# Side-chain swaps in a minibinder against Thoeris ThsB

The target, the bacterial Thoeris protein ThsB TIR-like domain-containing protein: MAAKKRVFISFDYDNDEGVKIMLAGQAKLPDSPFDFTDASVKEHLTGDWKDKVKRRMDNIDVVVVLCGTKTDKAAGVAAELTIAKEKNKEYFLLAAYSDKTCVKPTSASSSDKMYKWTWDNLKSLIGGGR

The starting design, an 83-residue minibinder: NEPVESLIKFIREALKGKPVKRQVKIMEQIYHVFKTNPEVLKTRLSDPSLSRRQLRRIYRRALRIMRRMLRRLRRRLRRLRRR

In silico complex, binder last:
Amino acid sequence: MAAKKRVFISFDYDNDEGVKIMLAGQAKLPDSPFDFTDASVKEHLTGDWKDKVKRRMDNIDVVVVLCGTKTDKAAGVAAELTIAKEKNKEYFLLAAYSDKTCVKPTSASSSDKMYKWTWDNLKSLIGGGR
Amino acid sequence: NEPVESLIKFIREALKGKPVKRQVKIMEQIYHVFKTNPEVLKTRLSDPSLSRRQLRRIYRRALRIMRRMLRRLRRRLRRLRRR
């Protein structure tokens, strides 16, 4: 059995914390392919904050970008994804809600797919399937 | 022991220490996700020995518990605002 992936959850702290908690809770499942290692904090966009995010990502295998209804306005998420790209971290975008129009952070490219949040998708995506 | 109890315990721990107003907001989001995307709970509770009917009952029980939690939190918030 391969080692579990260390996951950073990037999310809109003000609007999507409850969704992040539910995603982090799925790490507790017996067949979970990942450990919840780190996530967005409220503090954003000071020079020191960016350096701290870079160091935190040294311990991360994959970044899950949790896309809510206002994620395009979440500067912290945009910055975290930019840093993940700079460090060549694996990442994927996950729709936070099945019943709402979810939006990408501003640092996402047009080719970045936003996946539905299902357990089968999550297992595949953590494992590198895209 | 029960998957629902384990999930509720995890949620309670995640809310612990936050202001009551913040706990209400988070719990409203959690309840919304559960109500609108049951895949999260069904996947978490997927046991090959359980029928689809049994999984539905477990899901409905989780929703009832979460609704009660949210109601209690909202009541706490209202009491704090009156004081």
């Amino acid at each position: 059995m391969a080692a579990k992936k260390r996951v950073f959850i990037s999310f809109d702290y003000d609007n999507d914390e409850g969704v992040k908690i539910m995603l982090a809770g799925q790490a507790k499942l017996p067949d979970s392919p990942f450990d919840f290692t780190d996530a967005s904090v409220k503090e954003h966009l000071t020079g020191d904050w960016k350096d701290k995010v870079k160091r935190r990502m040294d311990n991360i295998d994959v970044v899950v970008v949790l896309c809510g209804t206002k994620t395009d306005k979440a500067a912290g998420v945009a910055a975290e994804l930019t840093i993940a790209k700079e460090k060549n971290k694996e990442y994927f975008l996950l729709a936070a809600y099945s019943d709402k129009t979810c939006v990408k952070p501003t640092s996402a490219s047009s080719s970045d797919k936003m996946y539905k949040w299902t357990w089968d998708n999550l297992k595949s995506l953590i494992g590198g399937g895209r | 022991n029960e998957p629902v109890e384990s999930l509720i315990k995890f949620i309670r721990e995640a809310l612990k220490g936050k202001p009551v107003k913040r706990q209400v907001k988070i719990m409203e989001q959690i309840y919304h996700v559960f109500k609108t995307n049951p895949e999260v709970l069904k996947t978490r509770l997927s046991d090959p020995s359980l029928s689809r009917r049994q999984l539905r009952r477990i899901y409905r029980r989780a929703l009832r518990i979460m609704r009660r939690m949210l109601r209690r939190l909202r009541r706490r918030l209202r009491r704090l605002r009156r004081r």

The site includes a mostly helical stretch of the target from Tyr13 to Leu29, a loop from Ala96 to Lys100, and Trp117 to Trp119. Three binder helices face it. All structures and binding outcomes here are predictions, with no measured affinities behind them. Each trial is compared with the baseline, the best design up to that point.

## 1. What does I26L do?

The swap is predicted to be tolerated. In the binder's second helix, leucine keeps isoleucine's contact with target Glu17 and adds Ile21. Several nearby hydrogen bonds to the target backbone disappear, perhaps offsetting that gain. The baseline stays.

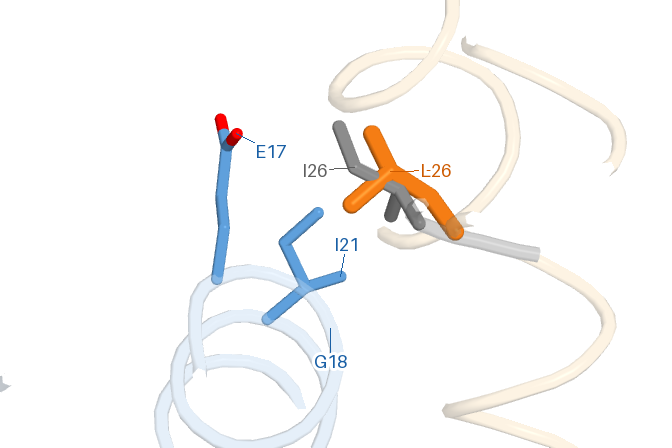
I26L near target Glu17, Gly18 and Ile21, with the old side chain gray, the new one orange and target residues blue. Only one of the repeated predictions is pictured each time, with dashes for its possible hydrogen bonds; the text counts only contacts that most of the models share.

## 2. How does I30L fare?

Predicted affinity is far lower. Leucine rests against target Gly18 and Met22 just as isoleucine does, but binder Ile11 loses Met22 and binder Val33 loses Val19. Moving the side chain's branch point may disturb this closely fitted hydrophobic patch. Ile30 stays.

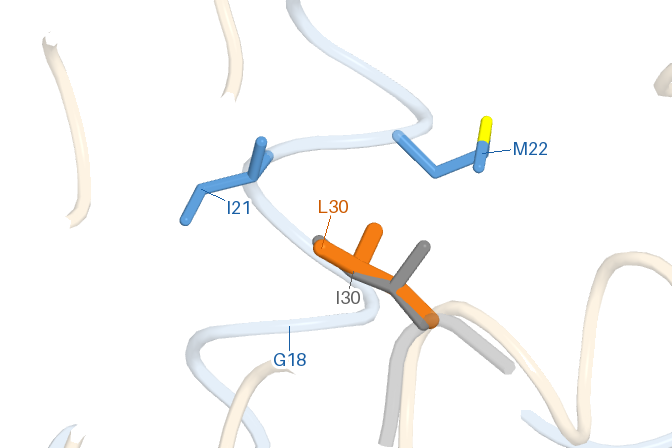
I30L with target Gly18, Ile21 and Met22.

## 3. What comes of H32Q/V40M?

This design is expected to be a weaker binder. His32, in the second helix, lies against target Tyr97 and Lys100 and hydrogen-bonds to Asp99, whereas glutamine only grazes Lys100. In the third helix, Met40 keeps valine's contact with target Trp117 and adds Met22, but binder Asn37 loses its bond to the Trp117 backbone. Either swap could be responsible, and neither is kept.

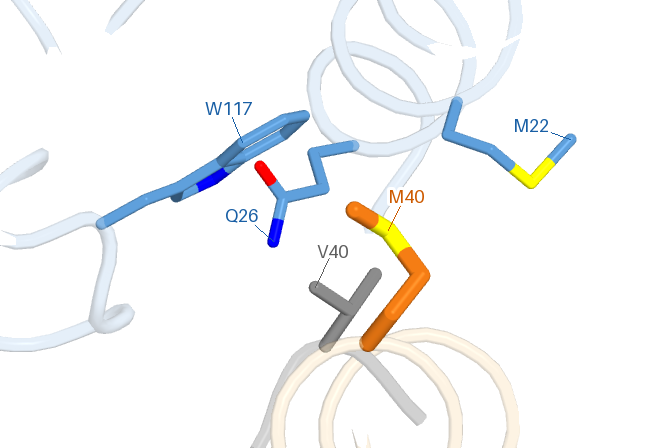
V40M with target Met22, Gln26 and Trp117.

## 4. Does T43I make a difference?

Predicted affinity is about the same. Threonine in the third helix touches target Trp119, and the more hydrophobic isoleucine also reaches Gln26 and Leu29. The extra contact brings no evident benefit, so Thr43 remains.

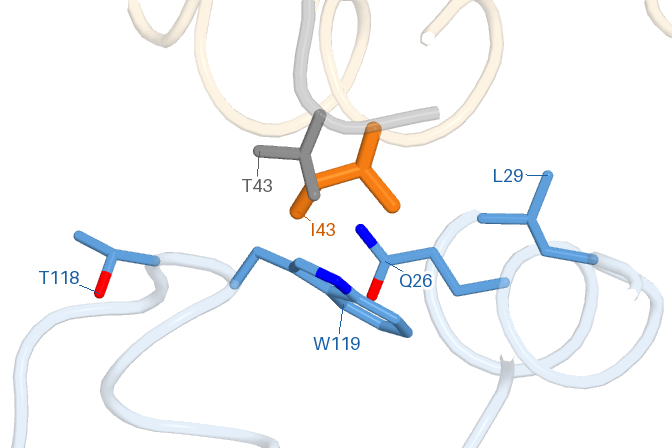
T43I with target Gln26, Leu29 and Trp119.

## 5. What happens with F10Y?

The swap is predicted to be advantageous. Phenylalanine in the first helix lies across target Ile21, Ala24, Gly25 and Lys28. Tyrosine retains all but Ala24 and hydrogen-bonds to the backbone at Ile21 and Gly25. Its hydroxyl probably adds a polar anchor while the ring still covers the helix. F10Y enters the baseline.

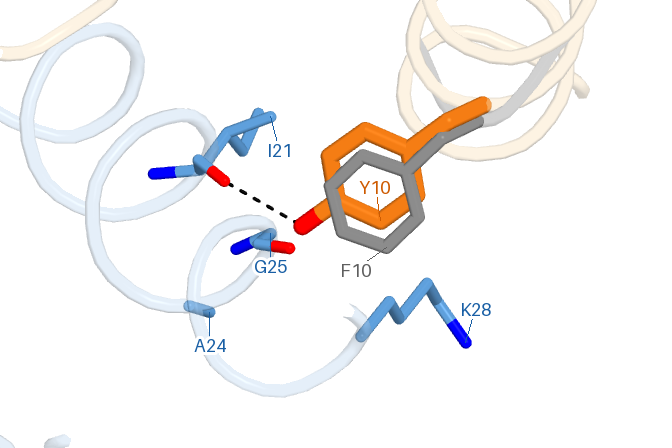
F10Y with target Ile21, Ala24, Gly25 and Lys28.

## 6. What is the effect of T36N?

Predicted affinity is lower. At the end of the second helix, asparagine preserves threonine's backbone hydrogen bond to target Ser98 and its contact with Asp99, so local contacts do not explain the result. Farther away, binder Tyr10 loses its hydrogen bonds, which may matter. The baseline keeps Thr36.

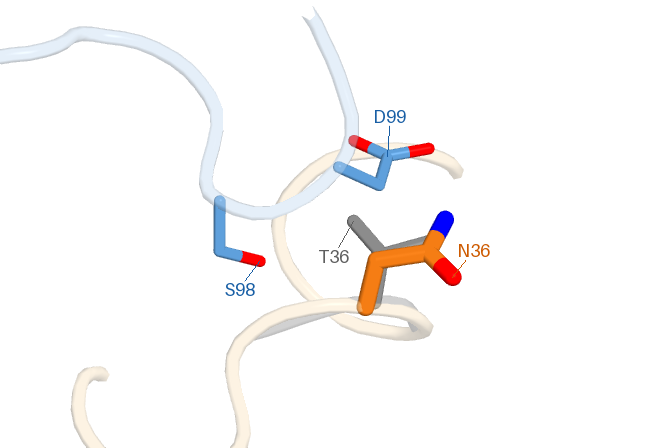
T36N beside target Ser98 and Asp99.

## 7. How does R22Y turn out?

It is predicted to be damaging. Arg22, in the second helix, forms a salt bridge with target Glu17, touches Tyr13 and hydrogen-bonds to its backbone. Tyrosine hydrogen-bonds to Glu17 but has no charge to pair with it, and it leaves Tyr13. Binder Tyr10's bonds also vanish. The swap is dropped.

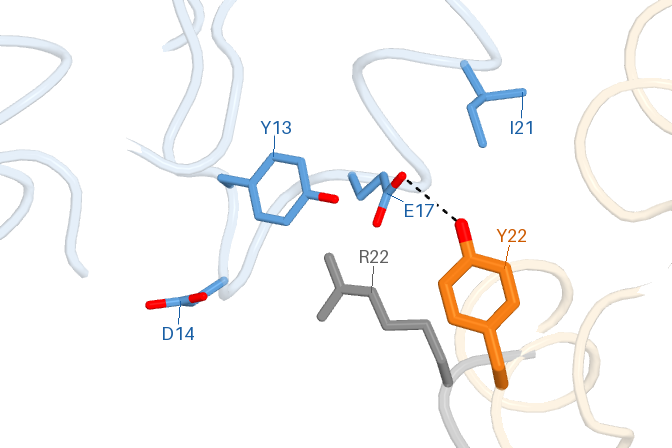
R22Y with target Tyr13, Asp14 and Glu17.

## 8. And R22E?

A weaker binder is expected. Glutamate makes no lasting contact with the target, and binder Tyr10 again loses its bonds. Both replacements give up arginine's salt bridge and backbone bond, suggesting that a long, positive side chain suits the acidic surface around target Asp14 and Glu17. Arg22 stays.

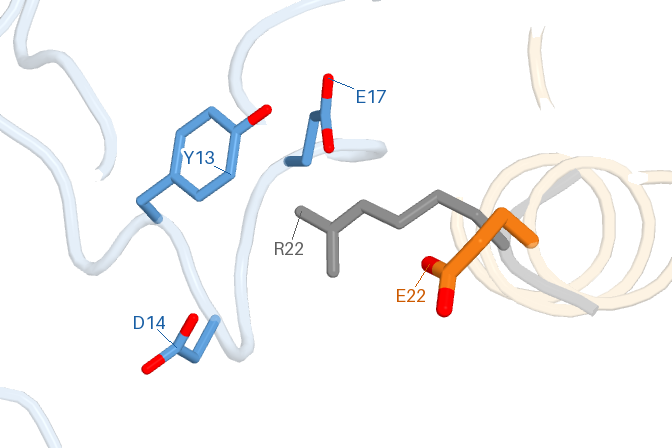
R22E with target Tyr13, Asp14 and Glu17.

## 9. Where does V33A lead?

Predicted affinity is lower. Valine in the second helix nestles among target Val19, Tyr97 and Trp117, while alanine only brushes Val19. The smaller side chain probably leaves this hydrophobic pocket underfilled, and binder Asn37 also loses its bond to Trp117. Valine is retained.

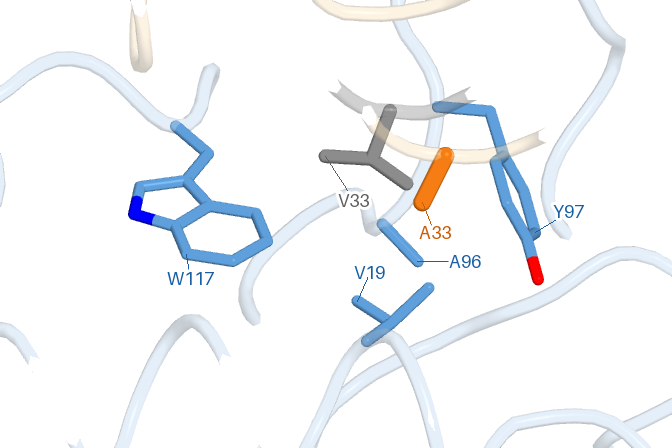
V33A with target Val19, Tyr97 and Trp117.

## 10. What does L41A bring?

This design is expected to be a stronger binder. Leucine in the third helix touches target Met22, and alanine has no persistent target contact. Binder Phe34 regains contact with Met22 while binder Ile11 loses it. Less bulk may let the helices settle better around the methionine, though the contacts alone do not establish that. L41A joins F10Y in the baseline.

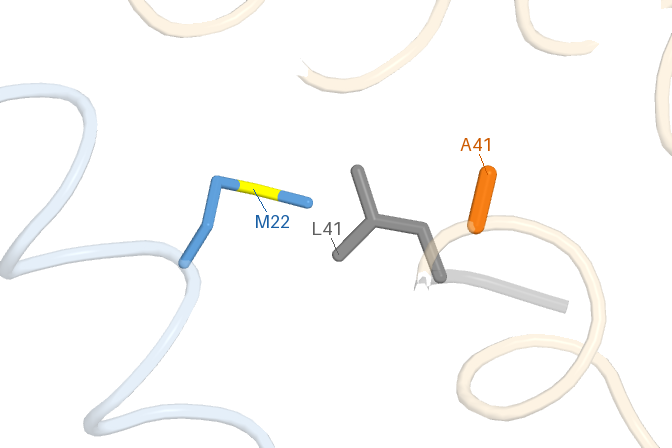
L41A near target Met22.

## 11. What follows from I26L/V40R?

The pair is predicted to be severely damaging. Leu26 again adds target Ile21, and Arg40 keeps Trp117 while hydrogen-bonding to the Ala96 backbone. However, binder His32 loses Tyr97 and binder Val33 loses Trp117. Since I26L alone was tolerated on an earlier baseline, suspicion falls on a bulky, charged arginine beside the hydrophobic pocket, but it is not tested alone. Neither swap is kept.

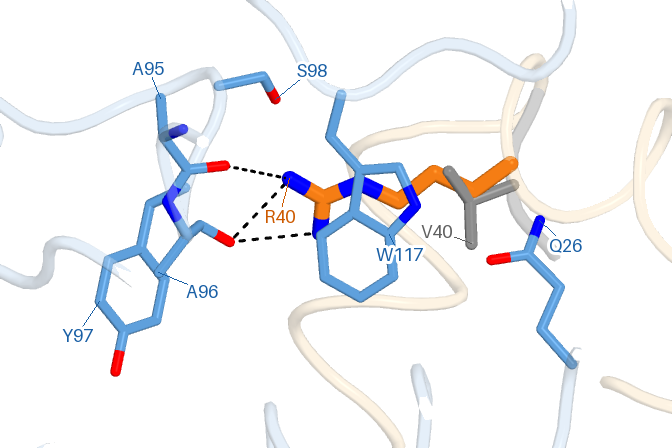
V40R with target Ala96, Tyr97 and Trp117.

## 12. How does T36N/E39D perform?

Predicted affinity is higher. Asn36 keeps threonine's contacts with target Ser98 and Asp99. In the third helix, Asp39 touches target Thr118 as glutamate does and adds a hydrogen bond to the Trp119 backbone, which its shorter side chain may be better placed to accept. Binder Val33 also gains Met22.

T36N alone was predicted to be damaging before L41A arrived, and E39D is never tried alone, so the credit belongs to the pair. Both enter the baseline.

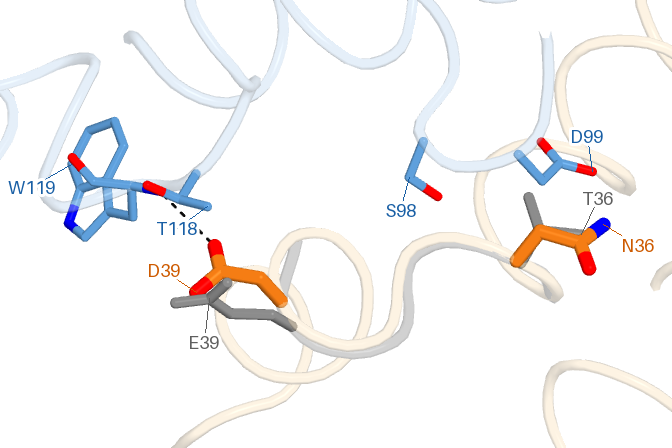
T36N/E39D with target Ser98, Asp99, Thr118 and Trp119.

## 13. What about V33I?

It is predicted to be tolerated. Isoleucine holds on to target Val19 and Trp117 and trades Met22 for Tyr97. Taken with V33A, this suggests that the pocket needs a hydrophobic side chain of about valine's size, with room for slightly more. The baseline keeps valine.

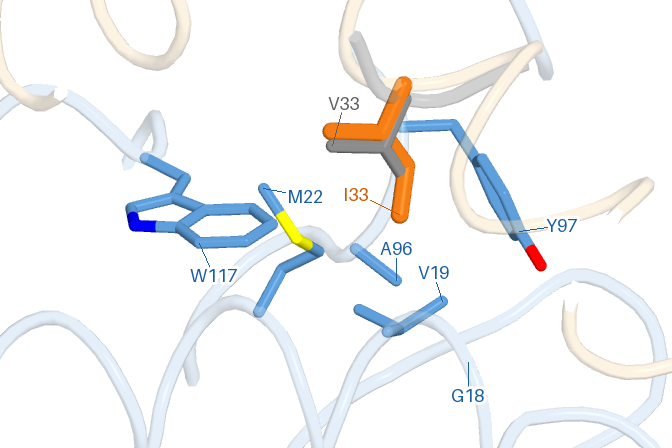
V33I with target Val19, Met22, Tyr97 and Trp117.

## 14. What does V40L change?

The design is expected to be a weaker binder. Leucine keeps valine's contact with target Trp117 and adds Gln26, while binder Val33 shifts from Met22 to Tyr97. The larger side chain may nudge the neighboring core out of its preferred fit. Val40 stays.

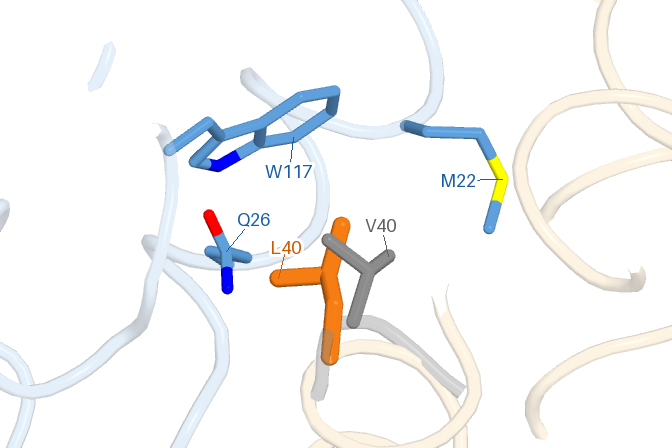
V40L with target Met22, Gln26 and Trp117.

## 15. And V40N?

This swap is predicted to be damaging. Asparagine hydrogen-bonds to target Gln26 but gives up Trp117, and binder Val33 and Phe34 both lose Met22. With the methionine, arginine and leucine designs, this points to a need for a side chain that is both compact and nonpolar. Valine remains.

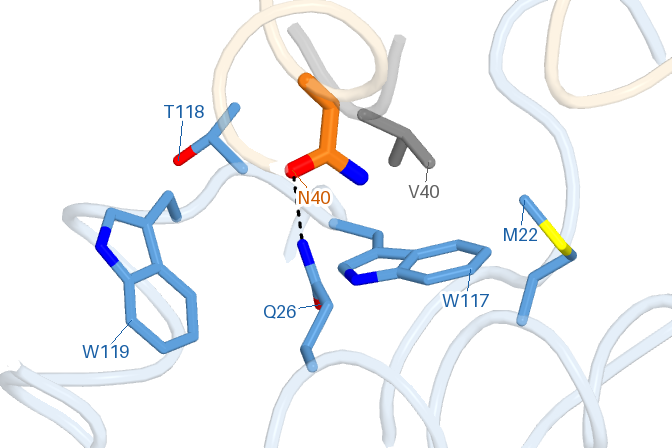
V40N with target Met22, Gln26 and Trp117.

## 16. What is the result of Q29T?

Predicted affinity is essentially unchanged. Gln29, in the second helix, hydrogen-bonds to the target backbone at Asn15, Glu17 and Gly18. The shorter threonine loses these bonds and sits against Gly18 and Tyr97, while binder Lys25 gains a hydrogen bond to Asn15, possibly compensating. The baseline is unchanged.

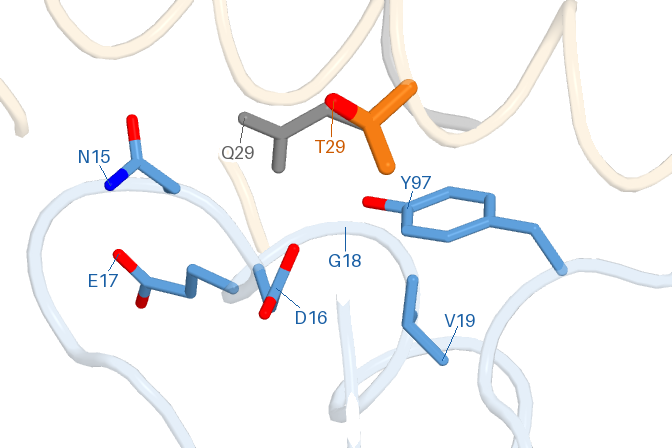
Q29T with target Asn15, Glu17, Gly18 and Tyr97.

## 17. How does Q29E compare?

It is predicted to be tolerated. Glutamate keeps the backbone bonds to target Glu17 and Gly18 but loses Asn15 and Asp16. Backbone NH groups at the start of a helix often welcome a carboxylate, which may balance repulsion from the acidic neighbors. Gln29 stays.

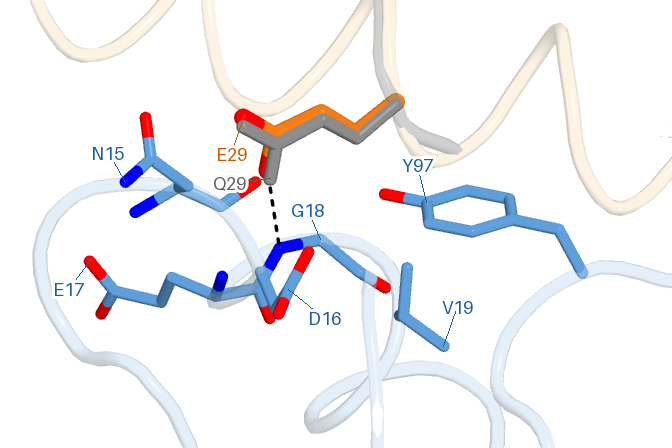
Q29E with target Asn15, Asp16, Glu17 and Gly18.

## Which design comes out best?

The design from trial 12, carrying F10Y/T36N/E39D/L41A, is expected to be a much stronger binder than the start, and its interface is modelled with confidence.

Its sequence: NEPVESLIKYIREALKGKPVKRQVKIMEQIYHVFKNNPDVAKTRLSDPSLSRRQLRRIYRRALRIMRRMLRRLRRRLRRLRRR

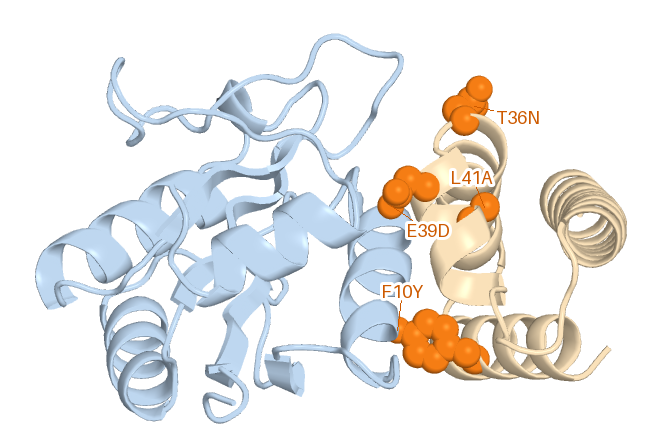
The whole final complex, with the target pale blue, the binder pale orange and side chains that differ from the start as orange spheres.

## What does this target want from a binder?

The predictions favor a closely fitted hydrophobic core against target Gly18, Val19, Met22 and Trp117. That means isoleucine at binder position 30, valine or isoleucine at 33, and valine at 40, with a small alanine at 41.

Around that core, they favor polar groups that reach the target backbone: Tyr10 at Ile21 and Gly25, and Arg22 at Tyr13, where it also pairs with Glu17. Asp39 bonds to Trp119 and is favored together with Asn36. Binder His32 is worth keeping against the target's Tyr97 to Lys100 loop, though its role is not isolated. Positions 26, 29 and 43 accept the single swaps tried without predicted gain.

The changes to avoid, by these predictions, are leucine at 30, alanine at 33, a larger or polar side chain at 40, and loss of the positive charge at 22. Extra contacts alone are a poor guide here, and fit appears to matter more than added bulk.